# Reading a minibinder's interface with a Rap1a domain

The starting design is a 68-residue minibinder that lays its second and third helices against a largely helical surface. That surface belongs to the target, a Rap1a immunity protein domain-containing protein from Hyphomicrobiales.

Target sequence, possibly a single domain of the protein: MITAAAASMLAGQAEAANDFAAKTVMEKMQASERYPYIAGVVEGLTYSRFARDGKKTEGMGCIYGWFYDKPETLDLIYAAFGQYPQYTAGAIISALAKKKACGD

Starting design: MYSFKSPEDAFAQIESLLEKVKETGSKALKKRVRKIMFELQVYVWNSDDEELAARFYKALAYVNSVLN

The predicted pose of the binder on its target:
């Protein structure tokens, strides 16, 4: 239940959270609402990495730079929302930060 | 270590740079704002100063509204 449940909980949590699904973000939010929501997710990821790393800044800095310093990142996020509309925005953004920039 | 002398200096630099960003759209100036914001965020998270943190998050919302 522990390791397999963690992987299942990530996948199941993404599917079960339809109100927070990427589809909802794209179809029900105005453009002016999407960016602050996504930035809030990124803020949480950067703090979580900062805390996990014992307040060292390299990991959080990598996430920060991926989101703010690469102009293509927001387009990548929106494309991923279109491709995986049933997954939560948080799960998609977290996976992109891991795969595209910063690892685990 | 920080590119500012104090949080007040950081806020002042950010405000000045944002005015220039509004005028020019300069990518280099946007990156400078982001560098100062990153450093200030680290300062704030290390400071345990609740009032400074509140000021910082208000500033972050404003910076994001200008730079987005």
């Amino acid at each position: 239940m522990i390791t397999a449940a963690a992987a299942s909980m990530l996948a199941g949590q993404a599917e079960a959270a339809n109100d927070f699904a990427a589809k909802t973000v794209m179809e029900k939010m105005q453009a002016s609402e999407r960016y602050p929501y996504i930035a809030g997710v990124v803020e949480g990821l950067t703090y979580s990495r900062f805390a996990r790393d014992g307040k060292k800044t390299e990991g959080m800095g990598c996430i920060y730079g991926w989101f703010y310093d690469k102009p293509e990142t927001l387009d990548l996020i929106y494309a991923a929302f279109g491709q995986y509309p049933q997954y939560t925005a948080g799960a998609i953004i977290s996976a992109l930060a891991k795969k595209k920039a910063c690892g685990d | 270590m920080y590119s500012f002398k104090s949080p007040e200096d950081a806020f002042a630099q950010i405000e000045s740079l944002l005015e220039k960003v509004k005028e020019t759209g300069s990518k280099a100036l946007k990156k400078r704002v982001r560098k100062i914001m990153f450093e200030l965020q680290v300062y704030v998270w290390n400071s345990d100063d609740e009032e400074l943190a509140a000021r910082f998050y208000k500033a972050l919302a404003y910076v994001n509204s200008v730079l987005n």

All structures and effects on binding described here come from a structure prediction model, not from experiments.

On the binder's helix 2, R34 and F38 meet target Y64, V42 rests on target T57 and M60, and W45 lies against a patch that includes target Y47 and F50. On helix 3, Y57 hydrogen-bonds to target E43 and N64 to target Y68, while the terminal N68 touches target Y35. Target residues are always labelled as such; all others are the binder's.

## The patch around target F50

Round 1. What happens with W to R at position 45 and L to R at position 60? W45 lies against target T46, Y47, F50 and M60, while L60 only grazes target E43 and Y68.

Prediction: The variant comes out far behind the starting design, and the model cannot place it reliably. Charged side chains are costly to bury without suitable partners, which may be the trouble, but either arginine could be responsible.

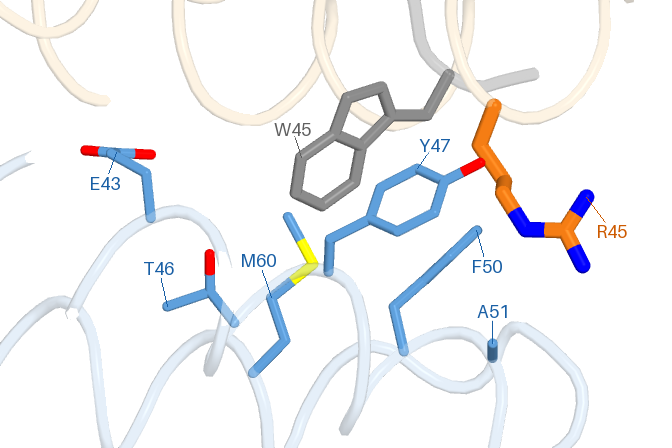
W to R at position 45, with the old side chain in gray, the new one in orange, and target residues including E43, T46, Y47, F50 and M60 in blue. Only one of the repeated predictions is pictured each time, with dashes for its possible hydrogen bonds; the description keeps to bonds found in a majority of the models.

Round 2. What if W to R at position 45 comes with R to N at position 34 and N to H at position 68? W45 covers the patch just described, and N68 touches target Y35. R34 leans on target Y64 and Y68 and has a backbone hydrogen bond with the former.

Prediction: The calculation disfavors this combination, so the starting design stays. With no dependable bound structure, there are no new contacts to explain the loss.

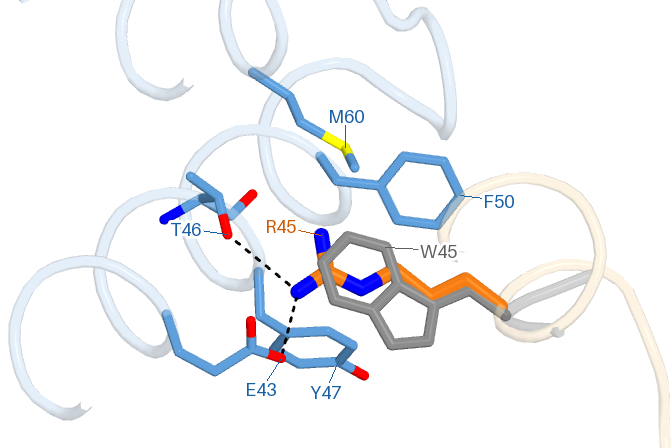
W to R at position 45, beside target E43, T46, Y47, F50 and M60.

Round 3. How do W to R at position 45 and N to H at position 68 fare by themselves? Again, the outgoing tryptophan sits by target F50 and the asparagine by target Y35.

Prediction: The pair is predicted to boost binding, and both substitutions are carried forward. R45 keeps the tryptophan's packing partners and adds a salt bridge with target E43, a hydrogen bond to target T46, and hydrogen bonds to the backbone of both. H68 stays on target Y35, and Q41 gains a hydrogen bond to target E43.

Arginine plausibly suits this site because its long stem covers the nonpolar patch while its charged tip reaches the acid, though H68 may share the credit. Round 2 differs only by N34, so that substitution is unfavorable in this setting.

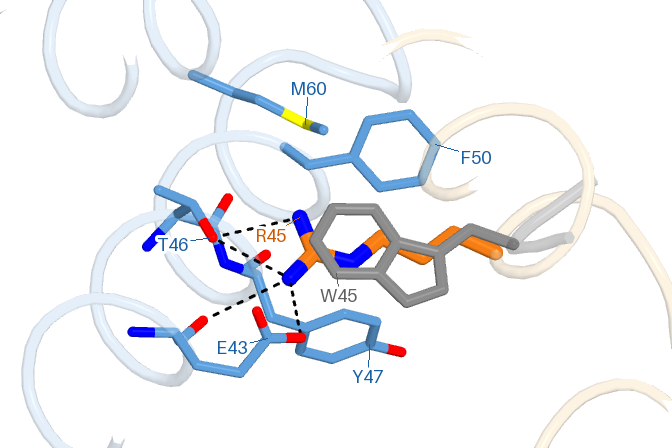
W to R at position 45, among target E43, T46, Y47, F50 and M60.

## The middle of helix 2

Round 4. What follows from M to Y at position 37, F to V at position 38 and L to M at position 60? F38 sits on target M60, G61 and Y64. M37 just brushes target Y64, as L60 does target E43 and Y68.

Prediction: Predicted affinity is much lower than for the best design so far, and the binder's placement is uncertain. Target G61 has no side chain, leaving room that a phenyl ring may fill better than a short valine. The other two substitutions could also contribute.

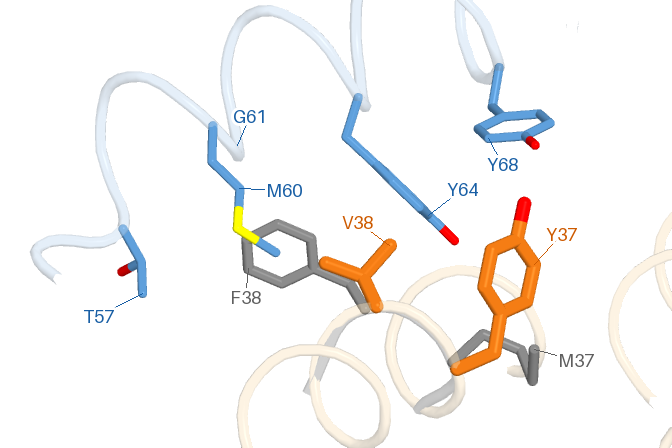
F to V at position 38 and M to Y at position 37, overlaid on the earlier pose near target M60, G61 and Y64.

Round 5. What do you expect from M to G at position 1, K to Y at position 31 and Q to L at position 41? M1 and K31 have no lasting contact with the target. Q41 hydrogen-bonds to target E43 and touches target M60.

Prediction: This variant comes out ahead and becomes the best design so far. Y31 now rests against target D69, while G1 makes no steady contact. L41 gives up the glutamine's contacts and only skims target Y64, and V42 loses touch with target M60. The tyrosine's added surface or leucine's preference for helices may outweigh these losses, but the contacts do not settle it.

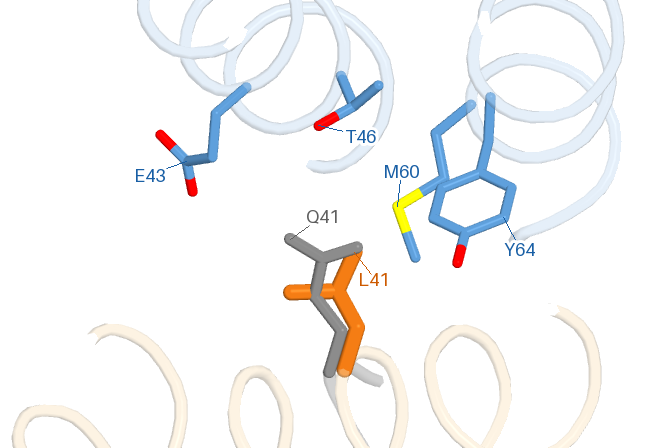
Q to L at position 41, with target E43, T46, M60 and Y64.

Round 6. How does the interface respond to F to L at position 38 and L to I at position 60? F38 covers target M60, G61 and Y64, and L60 lightly touches target Y68.

Prediction: The calculation strongly disfavors the pair and finds no convincing way to dock it. Both positions remain hydrophobic, which suggests that shape matters. As in round 4, losing the flat ring is a likely cause, although position 60 changes in both rounds.

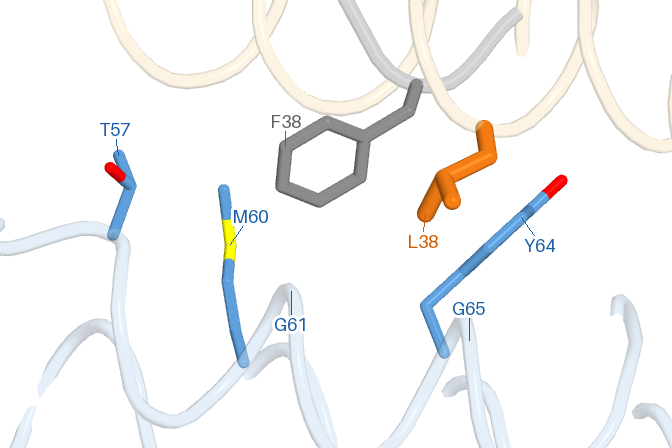
F to L at position 38, facing target T57, M60, G61, Y64 and G65.

## The polar contacts at target E43 and Y68

Round 7. Where do R to N at position 34, V to Y at position 42 and Y to F at position 57 take us? R34 contacts target Y64 and Y68, V42 touches target T57, and Y57 hydrogen-bonds to target E43.

Prediction: Together they are predicted to diminish binding sharply, leaving no trustworthy pose. Phenylalanine lacks the hydroxyl that bonds to the acid, tyrosine may be too bulky at position 42, and N34 is already suspect from round 2. Any of these could be at work.

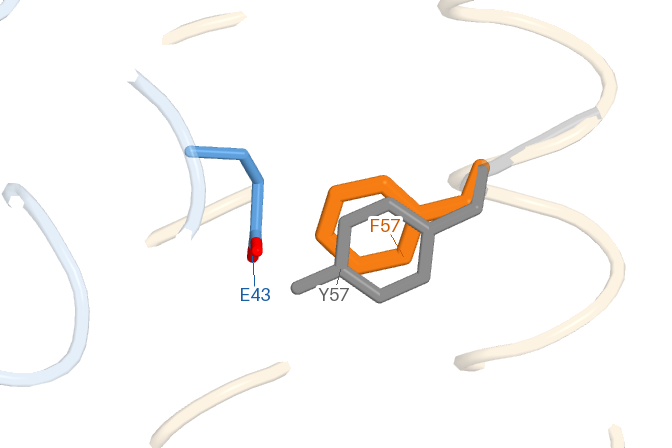
Y to F at position 57, overlaid on the earlier pose beside target E43.

Round 8. What about R to L at position 34 with N to I at position 64? R34 has its backbone hydrogen bond with target Y64 and leans on target Y68. N64 touches target Y35 and Y68, hydrogen-bonding to the latter.

Prediction: The variant falls far behind, with no settled position on the target. Tyrosines offer polar hydroxyls as well as rings, so two purely nonpolar replacements may leave a hydroxyl covered but unpaired.

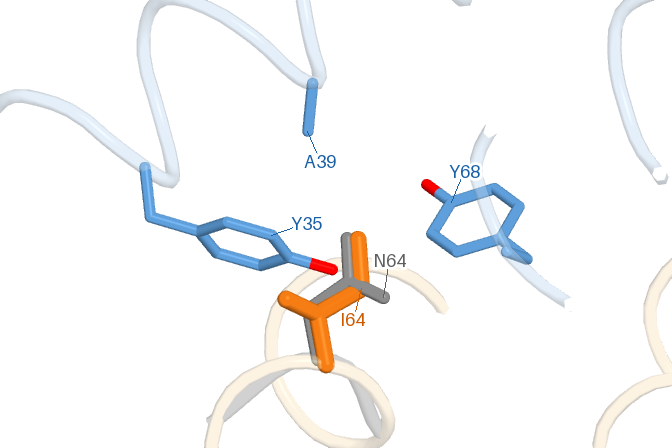
N to I at position 64, overlaid on the earlier pose near target Y35, A39 and Y68.

Round 9. What is the effect of R to F at position 45 and H to N at position 68? R45 bonds to target E43 and T46 while covering the nonpolar patch, and H68 touches target Y35.

Prediction: Predicted affinity is lower, and neither substitution is kept. F45 lies against target Y47, F50 and M60 but makes none of the arginine's polar bonds, and N68 still meets target Y35. L41 and V42 pick up target M60, while N64 loses its packing against target Y68. The missing polar bonds seem the likeliest cause.

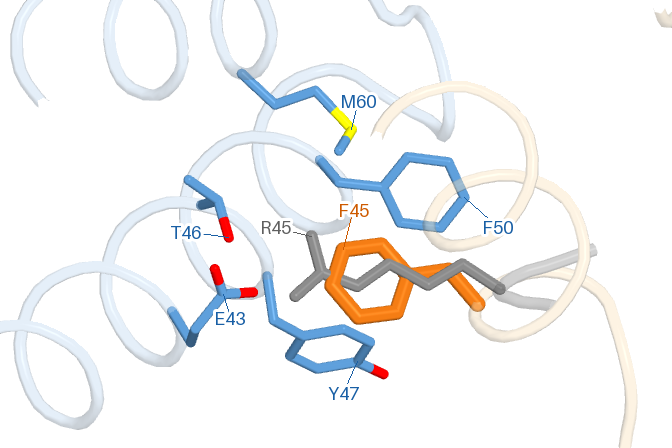
R to F at position 45, with target E43, T46, Y47, F50 and M60.

## The rim and the surface beyond it

Round 10. How do E to K at position 23 and Y to I at position 43 play out? Neither E23, on helix 1, nor Y43, on helix 2, is in regular contact with the target.

Prediction: The calculation favors the pair, and both join the best design so far. Neither new residue engages the target, so contacts do not explain the gain. An effect on the binder's own fold or charge is possible.

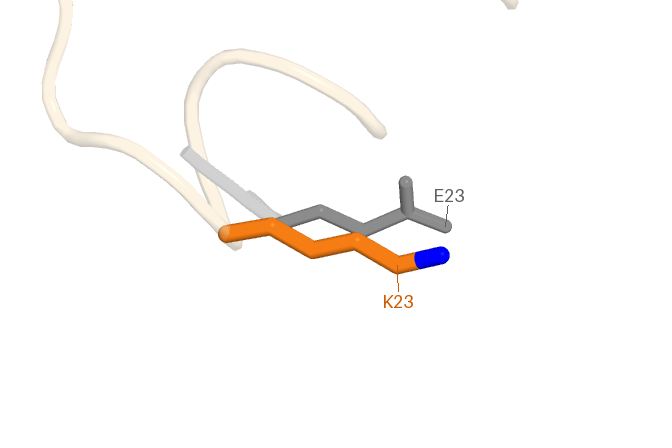
E to K at position 23, with no target residue near enough to be drawn.

Round 11. What comes of V to L at position 42, N to I at position 46 and H to M at position 68? V42 rests on target T57, N46 grazes target F50 and K55, and H68 meets target Y35.

Prediction: Binding is predicted to be greatly diminished. L42 keeps target T57 and, along with L41, gains target M60. M68 stays on target Y35, and I46 has no steady partner. Meanwhile R45 loses its packing and its backbone hydrogen bond with target T46. Changes on the neighboring positions may nudge the arginine out of place, costing more than the added packing returns.

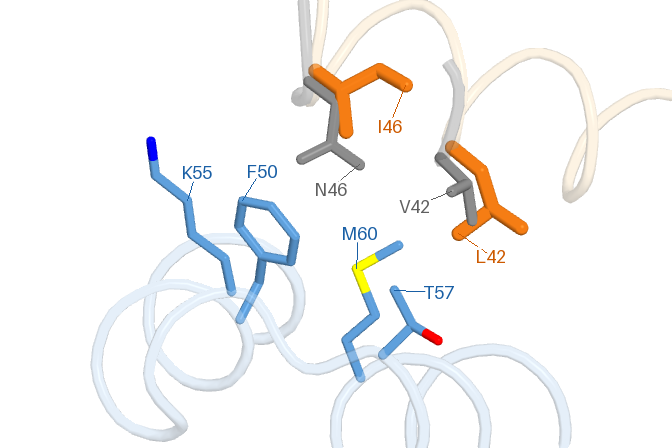
V to L at position 42 and N to I at position 46, near target F50, K55, T57 and M60.

Round 12. Which way do K to E at position 27 and L to R at position 60 move the design? K27 has no consistent target contact, and L60 just reaches target E43 and Y68.

Prediction: The design comes out far behind, and its bound arrangement is unclear. Here, as in round 1, R60 arrives while R34 is present. Both positions lie near target Y68, so the two arginines might crowd or repel each other, though E27 cannot be ruled out.

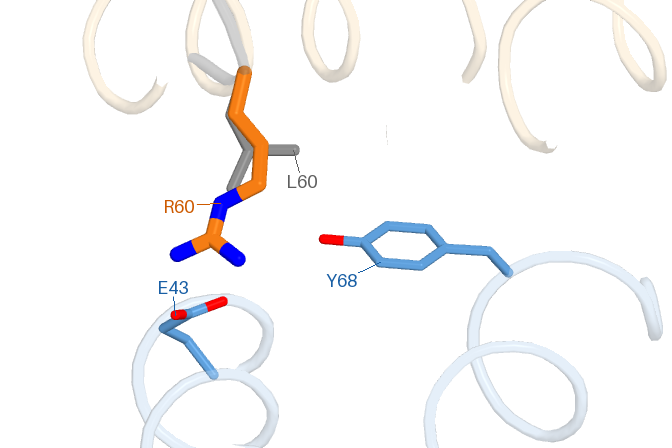
L to R at position 60, overlaid on the earlier pose beside target E43 and Y68.

## Across helices 2 and 3

Round 13. What would you guess for Y to N at position 31, R to Y at position 45 and Y to H at position 57? Y31 touches target D69, R45 bonds to target E43 and T46, and Y57 also bonds to target E43.

Prediction: Predicted affinity is essentially unchanged, and the best design so far stays. Y45 covers target Y47, F50 and M60 and hydrogen-bonds to target T46 and the backbone of target E43. H57 keeps the bond to that acid. N31 loses target D69 and N64 its packing on target Y68, but L41 and V42 gain contacts around target M60. Set beside round 9, this suggests that a polar tip at position 45 is useful even without a charge.

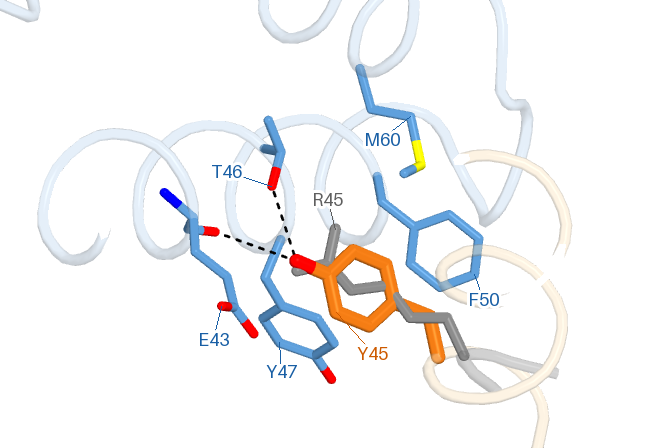
R to Y at position 45, among target E43, T46, Y47, F50 and M60.

Round 14. And F to L at position 38, Y to G at position 57 and L to I at position 60? F38 covers target M60, G61 and Y64, Y57 bonds to target E43, and L60 skims target E43 and Y68.

Prediction: The set is heavily disfavored by the calculation and yields no reliable complex. It repeats the pair from round 6, which may be reason enough. Glycine also removes a hydrogen-bonding side chain and tends to loosen helices.

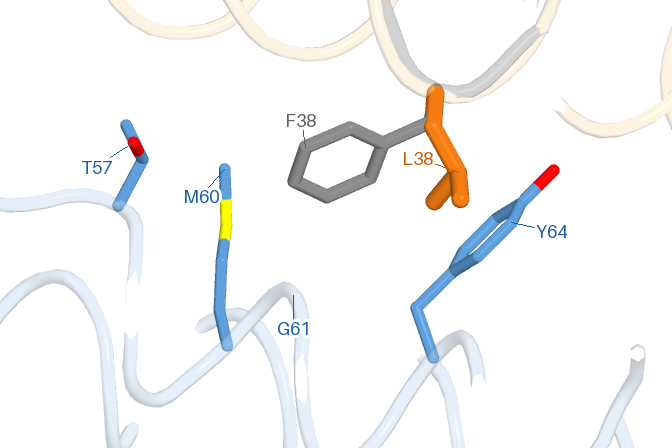
F to L at position 38, overlaid on the earlier pose near target T57, M60, G61 and Y64.

Round 15. What results from K to S at position 5, R to N at position 34 and L to R at position 60? K5 has no regular target partner, R34 contacts target Y64 and Y68, and L60 brushes target E43 and Y68.

Prediction: Predicted affinity is higher, and all three substitutions are kept. N34 retains the backbone hydrogen bond with target Y64 and lies against both tyrosines. R60 hydrogen-bonds to target Y64 and rests on target Y68, where N64 gives up its packing. F38 gains a backbone hydrogen bond with target Y64, and S5 stays clear of the interface.

Every earlier variant with N34 or R60 falls behind, yet this one has both. A reasonable inference is that shortening residue 34 makes room for R60, which in turn replaces the lost arginine beside the target's tyrosines. A contribution from S5 remains possible.

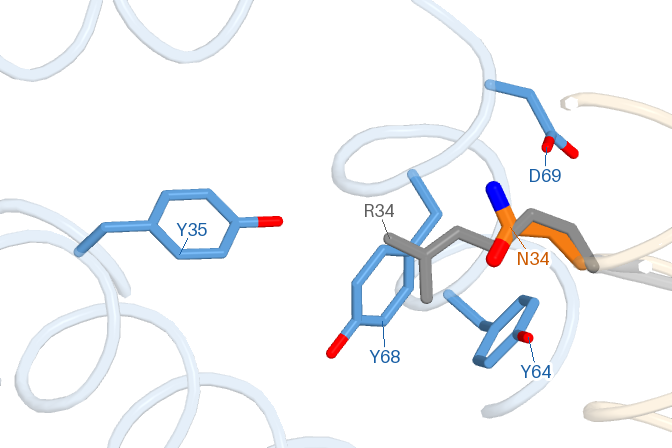
R to N at position 34, with target Y35, Y64, Y68 and D69.

Round 16. How do N to V at position 34, L to H at position 41 and R to L at position 45 compare? N34 contacts target Y64 and Y68, L41 grazes target E43 and Y64, and R45 spans the patch from target E43 to target F50.

Prediction: The variant lands far behind the best design so far, without a credible pose. Leucine cannot make the arginine's polar bonds, and valine is a poor helix former, but no single substitution can be assigned the loss.

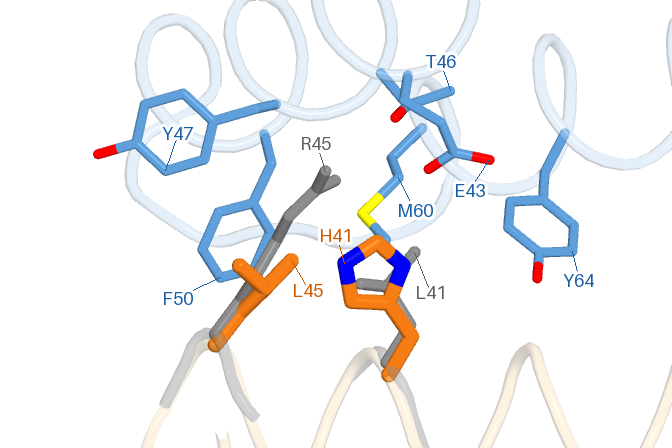
R to L at position 45 and L to H at position 41, near target E43, T46, Y47, F50, M60 and Y64.

## What this target wants from a binder

The overall best is the design from round 15, which comes out far ahead of the start in the prediction. It carries G1, S5, K23, Y31, N34, L41, I43, R45, R60 and H68.

Final design: GYSFSSPEDAFAQIESLLEKVKKTGSKALKYRVNKIMFELLVIVRNSDDEELAARFYKARAYVNSVLH

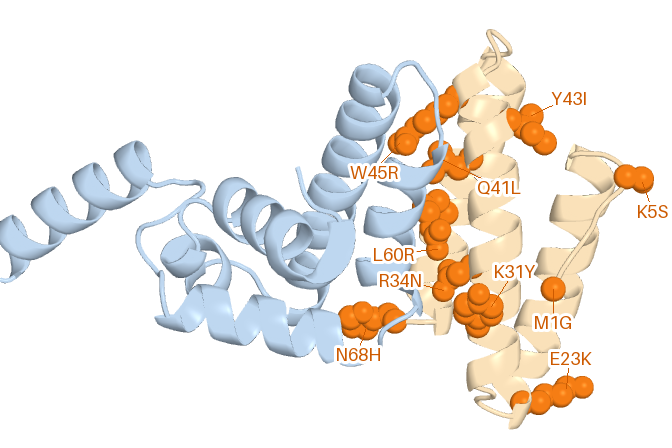
The whole final complex, with the target in pale blue, the binder in pale orange, and side chains that differ from the start as orange spheres.

On helix 2, the predictions favor a phenyl ring at position 38, over target M60, G61 and Y64. At position 45 they favor a large side chain with a polar tip, able to cover target Y47, F50 and M60 while bonding to target E43 and T46. Arginine does this, and tyrosine may be an alternative. Around target Y64 and Y68, they favor a short asparagine at position 34 together with arginine at position 60.

The favored designs also keep a hydrogen-bond donor at position 57 for target E43, asparagine at position 64 for target Y68, and a small valine at position 42. At the edges, Y31 meets target D69 and H68 meets target Y35.

The predictions disfavor variants that replace the ring at position 38 with an aliphatic side chain, strip the polar groups from positions 45, 57 or 64, enlarge position 42, or carry only one of N34 and R60. Because the substitutions come in groups, these preferences are best read as applying to combinations of neighboring residues.